A binder at this site has two kinds of chemistry to satisfy. A β-strand offers polar backbone groups, while that strand and the nearby helices display nonpolar side chains among charged ones. Covering the nonpolar surface is generally favorable, but any polar group that loses its water needs a new partner.

The target is dTTP/UTP pyrophosphatase from Caldisericota: MKLILASTSPRRIEMLNKWNFDFDYLHPLFKEISHDGNPVQTAVLNAYGKAKSLQKDYYKSIIIGLDTIVEIDGEIIGKPENKKHHKIILKKLSGKTHRVASGIAILYKEAFLIDYVVTYVAFREILNVEIEDYISSNEGLDKAGGYAAQGIGSSFIKSIDGPLDNVLGTPVFAIREGLYKINRVQKNMRGAI

The starting binder is a nanobody, numbered sequentially along its chain: QVQLQESGGGLVQAGGSLRLSCTTSGFTSDIFAMSWFRQAPGEEREFVGAILGNGGWTYYADSVKGRFTISRDNAKNTFYLQMNSLKTEDTAVYYCAAIRLPNIVITDAEEYDYWGQGTQVTVSS

Predicted structure:
Amino acid sequence: MKLILASTSPRRIEMLNKWNFDFDYLHPLFKEISHDGNPVQTAVLNAYGKAKSLQKDYYKSIIIGLDTIVEIDGEIIGKPENKKHHKIILKKLSGKTHRVASGIAILYKEAFLIDYVVTYVAFREILNVEIEDYISSNEGLDKAGGYAAQGIGSSFIKSIDGPLDNVLGTPVFAIREGLYKINRVQKNMRGAI
Amino acid sequence: QVQLQESGGGLVQAGGSLRLSCTTSGFTSDIFAMSWFRQAPGEEREFVGAILGNGGWTYYADSVKGRFTISRDNAKNTFYLQMNSLKTEDTAVYYCAAIRLPNIVITDAEEYDYWGQGTQVTVSS
Repeated sequence: MKLILASTSPRRIEMLNKWNFDFDYLHPLFKEISHDGNPVQTAVLNAYGKAKSLQKDYYKSIIIGLDTIVEIDGEIIGKPENKKHHKIILKKLSGKTHRVASGIAILYKEAFLIDYVVTYVAFREILNVEIEDYISSNEGLDKAGGYAAQGIGSSFIKSIDGPLDNVLGTPVFAIREGLYKINRVQKNMRGAI
Repeated sequence: QVQLQESGGGLVQAGGSLRLSCTTSGFTSDIFAMSWFRQAPGEEREFVGAILGNGGWTYYADSVKGRFTISRDNAKNTFYLQMNSLKTEDTAVYYCAAIRLPNIVITDAEEYDYWGQGTQVTVSS
């Protein structure tokens, strides 16, 4: 039974390797749907679409799809487009609580599991000079929310409520629990008389 | 409280069409999927298909793919199962079901908390 991650994200690959997953990874053949209206549901649907896009060629494998958003005050916060935008993002997050939400889909033959994980991250007030220094470091350019929780950006975090791994890049614990569940259900369906 | 009620079942000749309705009440915004299951006499409930989120994605069992279509009407709080090219093997009691929270296997009937009472579909040869 082979495990496939429908992502080429270096951070997701690194985190799954650290948890000793034995897996391959492939680029999903799916164009993400915009997160409007209900962004958590959309993250789950995008996760599903990514995993499903590989299933035709890898039906006998377990396929994992993921989609992660950062949201504050009903607004989805993407990756910084430039230094000006990076400053706007960090000013929005300063002194407020935002959420990191990941949609999870796991497909195995006819079995189809969905899940989501939400973590709340509170930022302290960030001085303008700290924002400028952070932007100059070039950290966080490839991340929704514009910061890295383990790097220099860790100094902005006042508190975290919910799963930490979700904030670090991948909800690895929830993925492992979902893999156990989908495998157990598939065995029960085969053994039922 | 989420309540589900099916309607539209009946007798139809093979090759014919039928549309089932599932009316919801007590609906909450945290319902992620609505699904149809069916159960023939002496068999376990079988997954037919699902509609996810606000209607952006549908998923069907191989046995009905291309013949059945799930849709929703948000104004009426109603979900539909359009069944075309019906076969005698489609004879069953059809159930509407809902998933409120994720971390569930969509295709597994035992994962669902909310069920309608079922509506009989009989396909004659």

All structures and binding effects described here are predicted by computation, and none is an experimental result.

We begin by mutating binder Asp108 to Tyr in CDR3, where the aspartate rests against target Val185. The mutant scores level with the start and is set aside. Tyrosine touches the same valine, so its ring seems to add little.

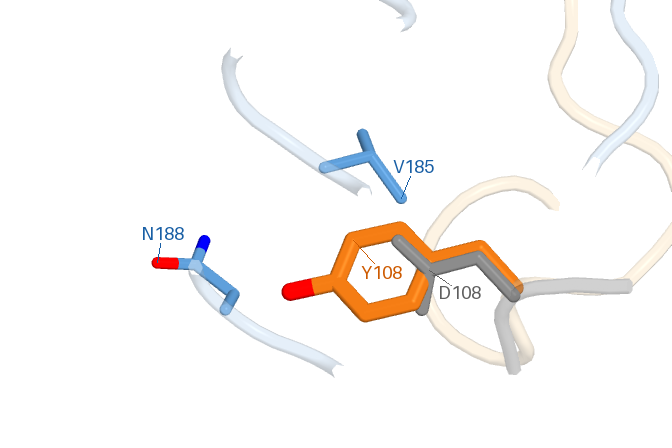
Asp108 to Tyr near target Val185 and Asn188, with the old side chain gray, the new one orange and target residues blue. The close-ups each come from a single predicted structure, whose polar contacts are dashed; the text counts only contacts that most of the models share.

Mutating Asp108 to Ile changes that same neighbor of target Val185. The result is again about even, and Asp108 stays. Isoleucine also meets Val185, with no evident reward for being nonpolar.

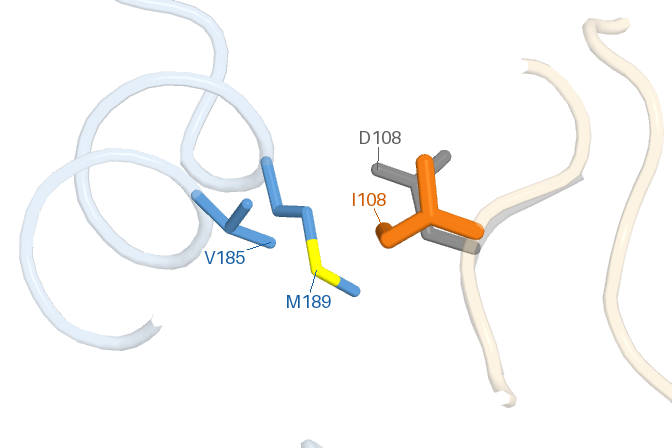
Asp108 to Ile, with target Val185 and Met189.

In CDR2, binder Trp57 lies against target Leu45 and Tyr48. Mutating Trp57 to Ser scores above the start, giving a new best design so far. Serine keeps the Leu45 contact. Elsewhere, binder Phe47 reaches target Phe112, binder Tyr59 reaches target Leu45, and binder Asp62 forms a salt bridge with target Lys52. Removing the bulky indole probably lets this face settle more closely.

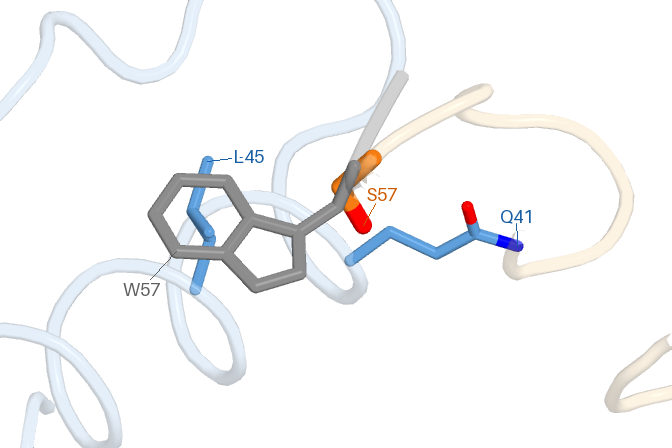
Trp57 to Ser near target Gln41 and Leu45, with the old binder overlaid on the new pose.

The next mutant combines Asn103 to Phe with Ile104 to Arg. Both original residues make backbone hydrogen bonds with target Ile114, and Asn103 also bonds to target Asp115 and Lys181. The pair scores below the best design so far. Arg104 keeps its bond, but Phe103 loses the one to Ile114 while touching target Glu177, and the binder shifts. Disturbed strand pairing may be the cost, though this mutant alone cannot say which mutation is responsible.

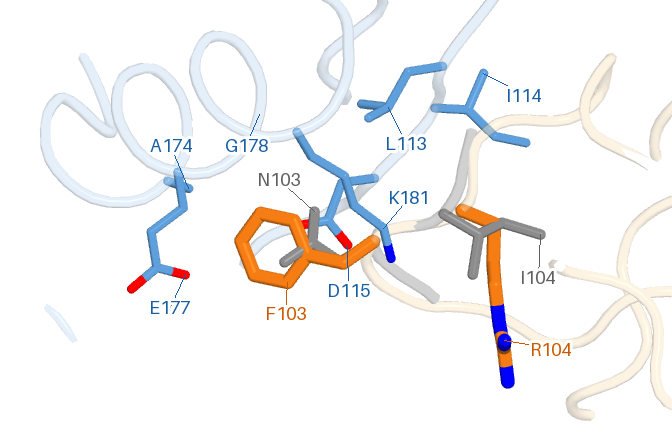
Asn103 to Phe and Ile104 to Arg, with target Ile114, Asp115, Glu177 and Lys181.

Asp108 to Tyr returns, now in the Ser57 design, where the aspartate still touches target Val185. This time it scores below its parent. Tyrosine holds the valine contact, but binder Thr107 loses target Ala111. The effect of a mutation can evidently depend on the rest of the binder.

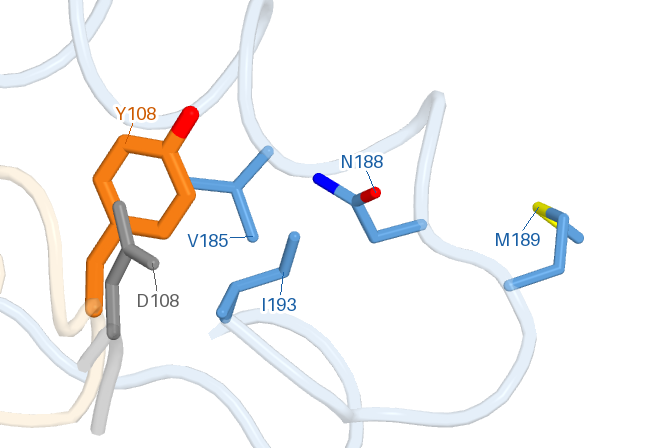
Asp108 to Tyr, with target Val185, Asn188, Met189 and Ile193.

Binder Ser57 touches target Leu45, and mutating Ser57 to Asn scores below the best design so far. Asparagine retains Leu45, contacts target Gln41 and hydrogen bonds to its backbone. These gains do not explain the decline, although stripping water from an amide may cost more than the bond repays.

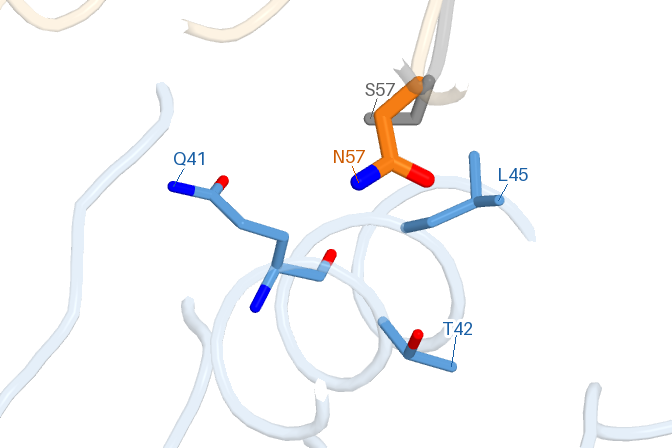
Ser57 to Asn, with target Gln41, Thr42 and Leu45.

Ile104 to Val and Asp108 to Gly together alter a backbone partner of target Ile114 and a neighbor of target Val185. The mutant roughly ties with the best design so far and is not kept. Val104 preserves the bond and also leans on Ile114, while Gly108 hardly reaches Val185. Binder Pro102 gains target Asp115, but binder Phe32 loses target Ile114 and Tyr116, so gains and losses may cancel.

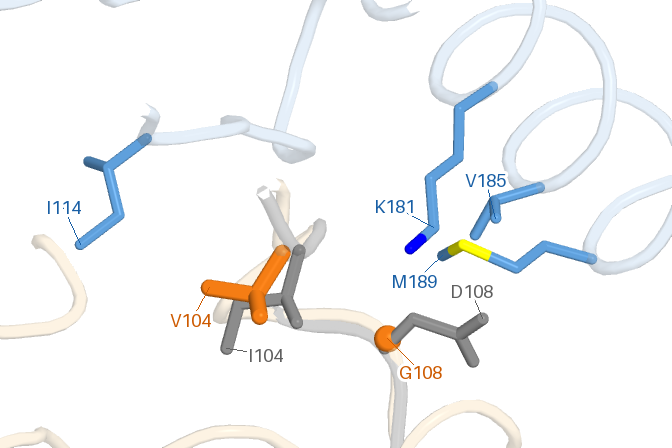
Ile104 to Val and Asp108 to Gly, with target Ile114, Lys181 and Val185.

Consider Pro102 to Leu with Asn103 to Gln. The proline sits against target Tyr116, and the asparagine bonds to target Ile114, Asp115 and Lys181. This mutant scores far below the best design so far and cannot be placed reliably on the target. Losing proline's rigidity, lengthening the amide side chain, or both may unsettle the loop.

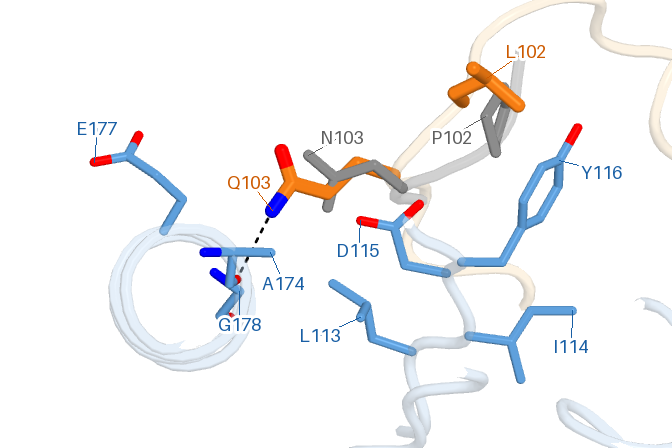
Pro102 to Leu and Asn103 to Gln, with target Leu113 through Tyr116.

Ser57 to Asp replaces the small hydroxyl side chain beside target Leu45. It scores below the serine design, and its binding position is uncertain. A charge next to leucine is plausibly costly, and serine's lead over tryptophan, asparagine and aspartate suggests that small size matters here.

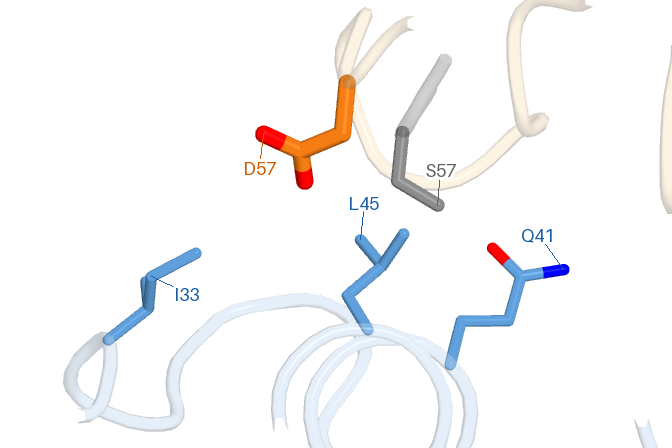
Ser57 to Asp, with target Ile33, Gln41 and Leu45.

Phe32 to Tyr in CDR1 comes with Asn54 to Pro in CDR2. Phe32 contacts target Ile114 and Tyr116, whereas Asn54 only grazes target Asn38 and Gln41. Together they score below the best design so far. Tyr32 has no stable contact, Pro54 merely brushes Gln41, and binder Ser57 loses target Leu45. Either the added hydroxyl or the constrained backbone could be responsible.

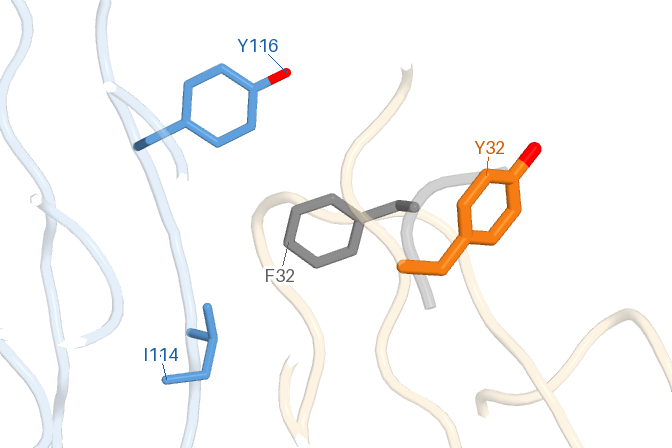
Phe32 to Tyr, with target Ile114 and Tyr116.

Now Ile104 to Arg is made alone, at a residue whose backbone bonds to target Ile114. It scores above the Ser57 design and is carried forward. The bond is unchanged, so the contacts do not explain the gain. The result does point to Asn103 to Phe as the likely liability in the earlier pair.

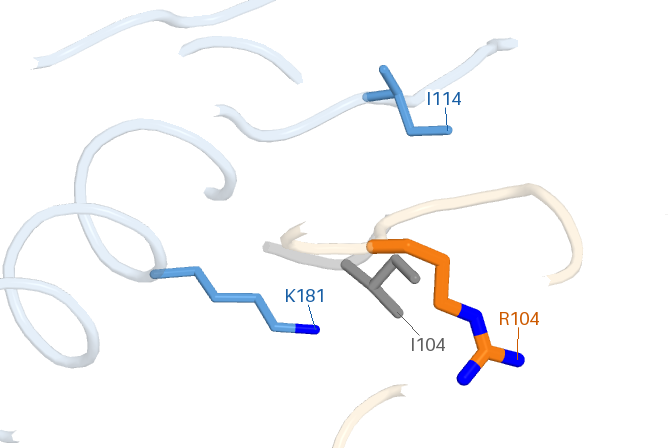
Ile104 to Arg, with target Ile114 and Lys181.

Binder Phe32 and Leu101 both press on target Ile114. Mutating Phe32 to Lys and Leu101 to Asn scores far below the best design so far. Lys32 just skims target Tyr116, Asn101 finds no lasting partner, and binder Asn103 loses its bond to target Asp115. Polar replacements probably cover this nonpolar patch poorly, although their separate effects are unknown.

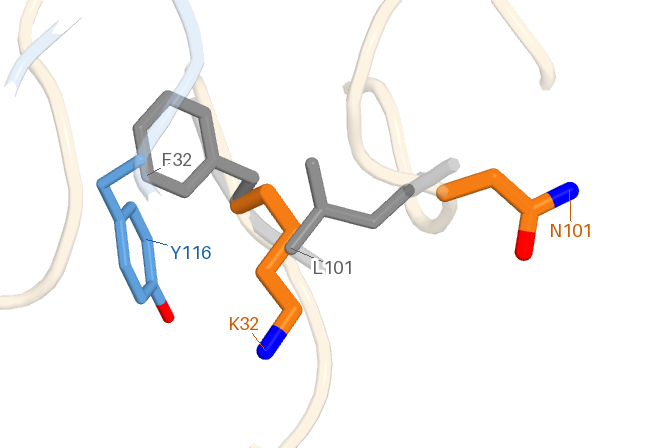
Phe32 to Lys and Leu101 to Asn near target Tyr116, with the old binder overlaid on the new pose.

Binder Ile106 pairs its backbone with target Phe112 and nestles against both Phe112 and Ile114. With Ile106 to Pro, the mutant scores far below the best design so far, and no dependable complex emerges. Proline lacks a backbone NH and fits poorly within strands, so it probably breaks the pairing.

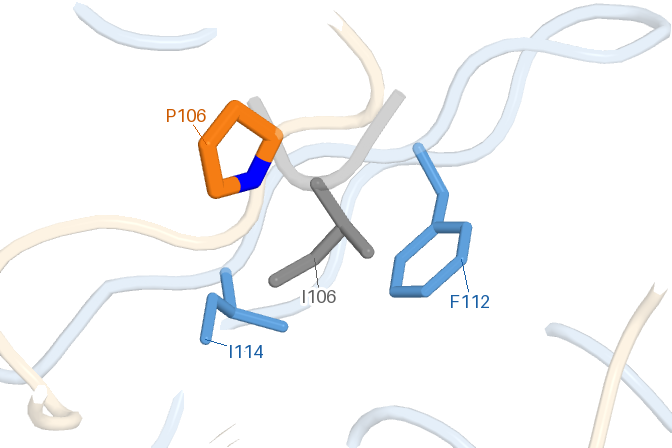
Ile106 to Pro near target Phe112 and Ile114, with the mutant overlaid on the earlier design's pose.

Another mutant joins Asn54 to Phe with Tyr59 to Ala. Binder Asn54 scarcely reaches target Gln41, and binder Tyr59 rests on target Phe112. The pair scores above its parent and becomes the best design so far. Phe54 lies against target Asn38 and Gln41, while Ala59 still touches Phe112. Binder Asp62 gains hydrogen bonds to the target's Tyr59 and Glu110. The new ring may fill space while alanine frees room, but neither can be credited alone.

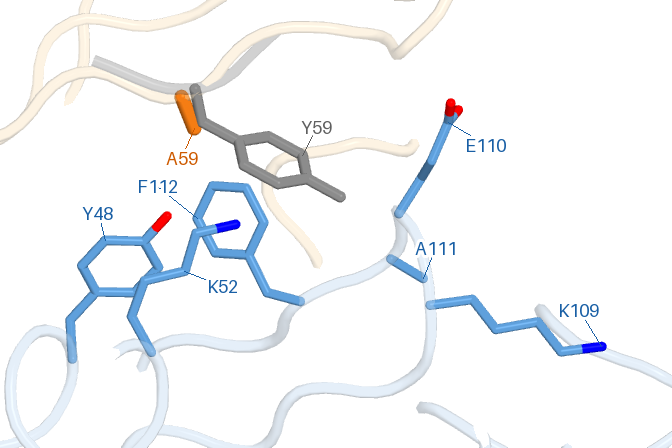
Binder Tyr59 to Ala, with target Tyr48, Lys52, Glu110 and Phe112.

In this design, Phe32 contacts target Gln41, Val44, Leu45 and Ile114, and Leu101 contacts target Val44, Ile114 and Tyr116. Combining Phe32 to Tyr with Leu101 to Ser scores far below it. Tyr32 touches Ile114 and hydrogen bonds to Tyr116 but leaves the helix, and Ser101 makes no consistent contact. The new bond apparently cannot replace the lost nonpolar packing. Binder Arg104 also comes near target Lys181, a possible repulsion.

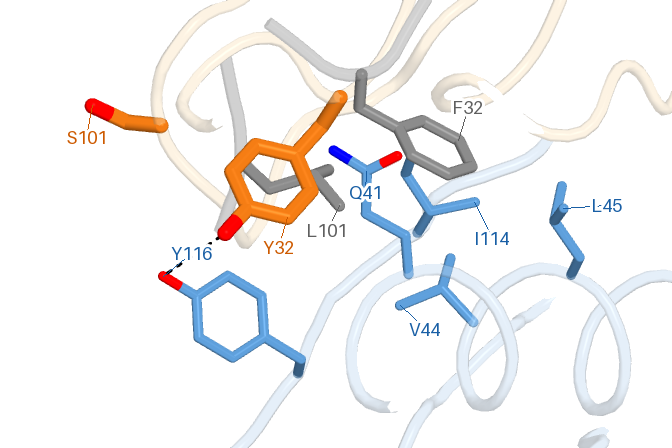
Phe32 to Tyr and Leu101 to Ser, with target Gln41, Val44, Leu45, Ile114 and Tyr116.

Gly53 to Pro is paired with Thr107 to Asn. The glycine lightly brushes target Gln41 and Leu45, and the threonine sits on target Ala111 and Phe112. The mutant scores far below the best design so far. Asn107 keeps those contacts and bonds to the backbone of target Glu110, but Pro53 has no steady partner. Despite some gains elsewhere, binder Phe32 loses target Gln41 and Val44, and binder Phe54 loses target Asn38. Proline may reshape CDR2, though its effect is not isolated.

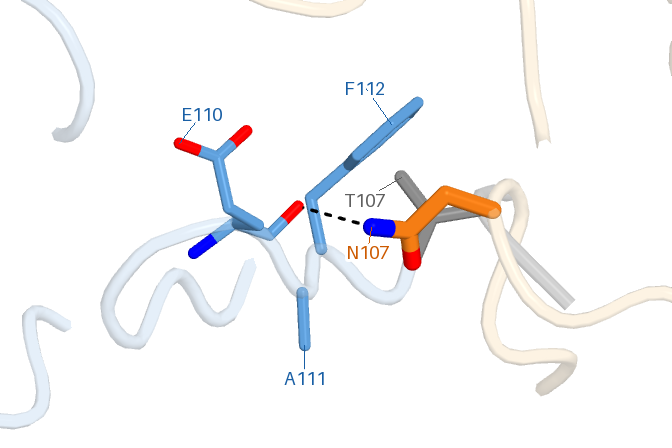
Thr107 to Asn, with target Glu110, Ala111 and Phe112.

The best design overall carries Asn54 to Phe, Trp57 to Ser, Tyr59 to Ala and Ile104 to Arg. It scores far above the start, and its interface is predicted with confidence.

Its sequence is: QVQLQESGGGLVQAGGSLRLSCTTSGFTSDIFAMSWFRQAPGEEREFVGAILGFGGSTAYADSVKGRFTISRDNAKNTFYLQMNSLKTEDTAVYYCAAIRLPNRVITDAEEYDYWGQGTQVTVSS

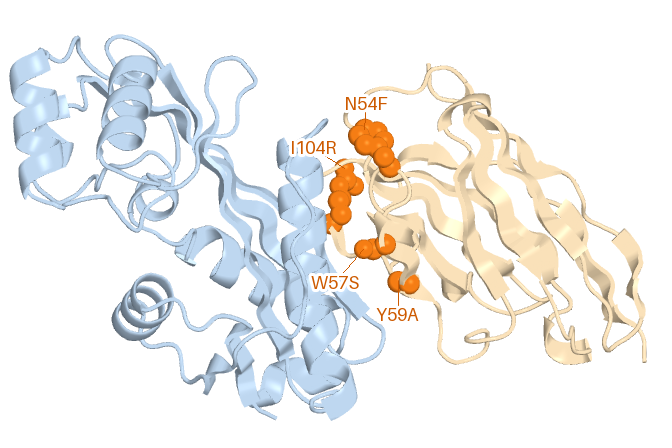
The final complex, with the target pale blue, the binder pale orange and the mutated side chains as orange spheres.

The predictions favor a binder whose CDR3 pairs with the target strand, using the backbones of positions 103, 104 and 106 against target Ile114 and Phe112. They favor keeping Pro102, Asn103 and Ile106, with arginine at 104. Alongside this pairing, binder Val105 covers target Leu113 and Val185, and binder Glu111 forms a salt bridge with target Lys181. Nothing tried at binder position 108 improves on aspartate.

They also favor nonpolar side chains, Phe32 and Leu101, over target Val44 and Ile114, and a CDR2 with a small serine at 57 and the combination of Phe54 and Ala59. They disfavor polar replacements at 32 and 101 together, proline at 106, and larger or charged residues at 57. Bulkier residues at 103 and prolines at 53 or 54 also deserve caution, although that evidence comes only from double mutants.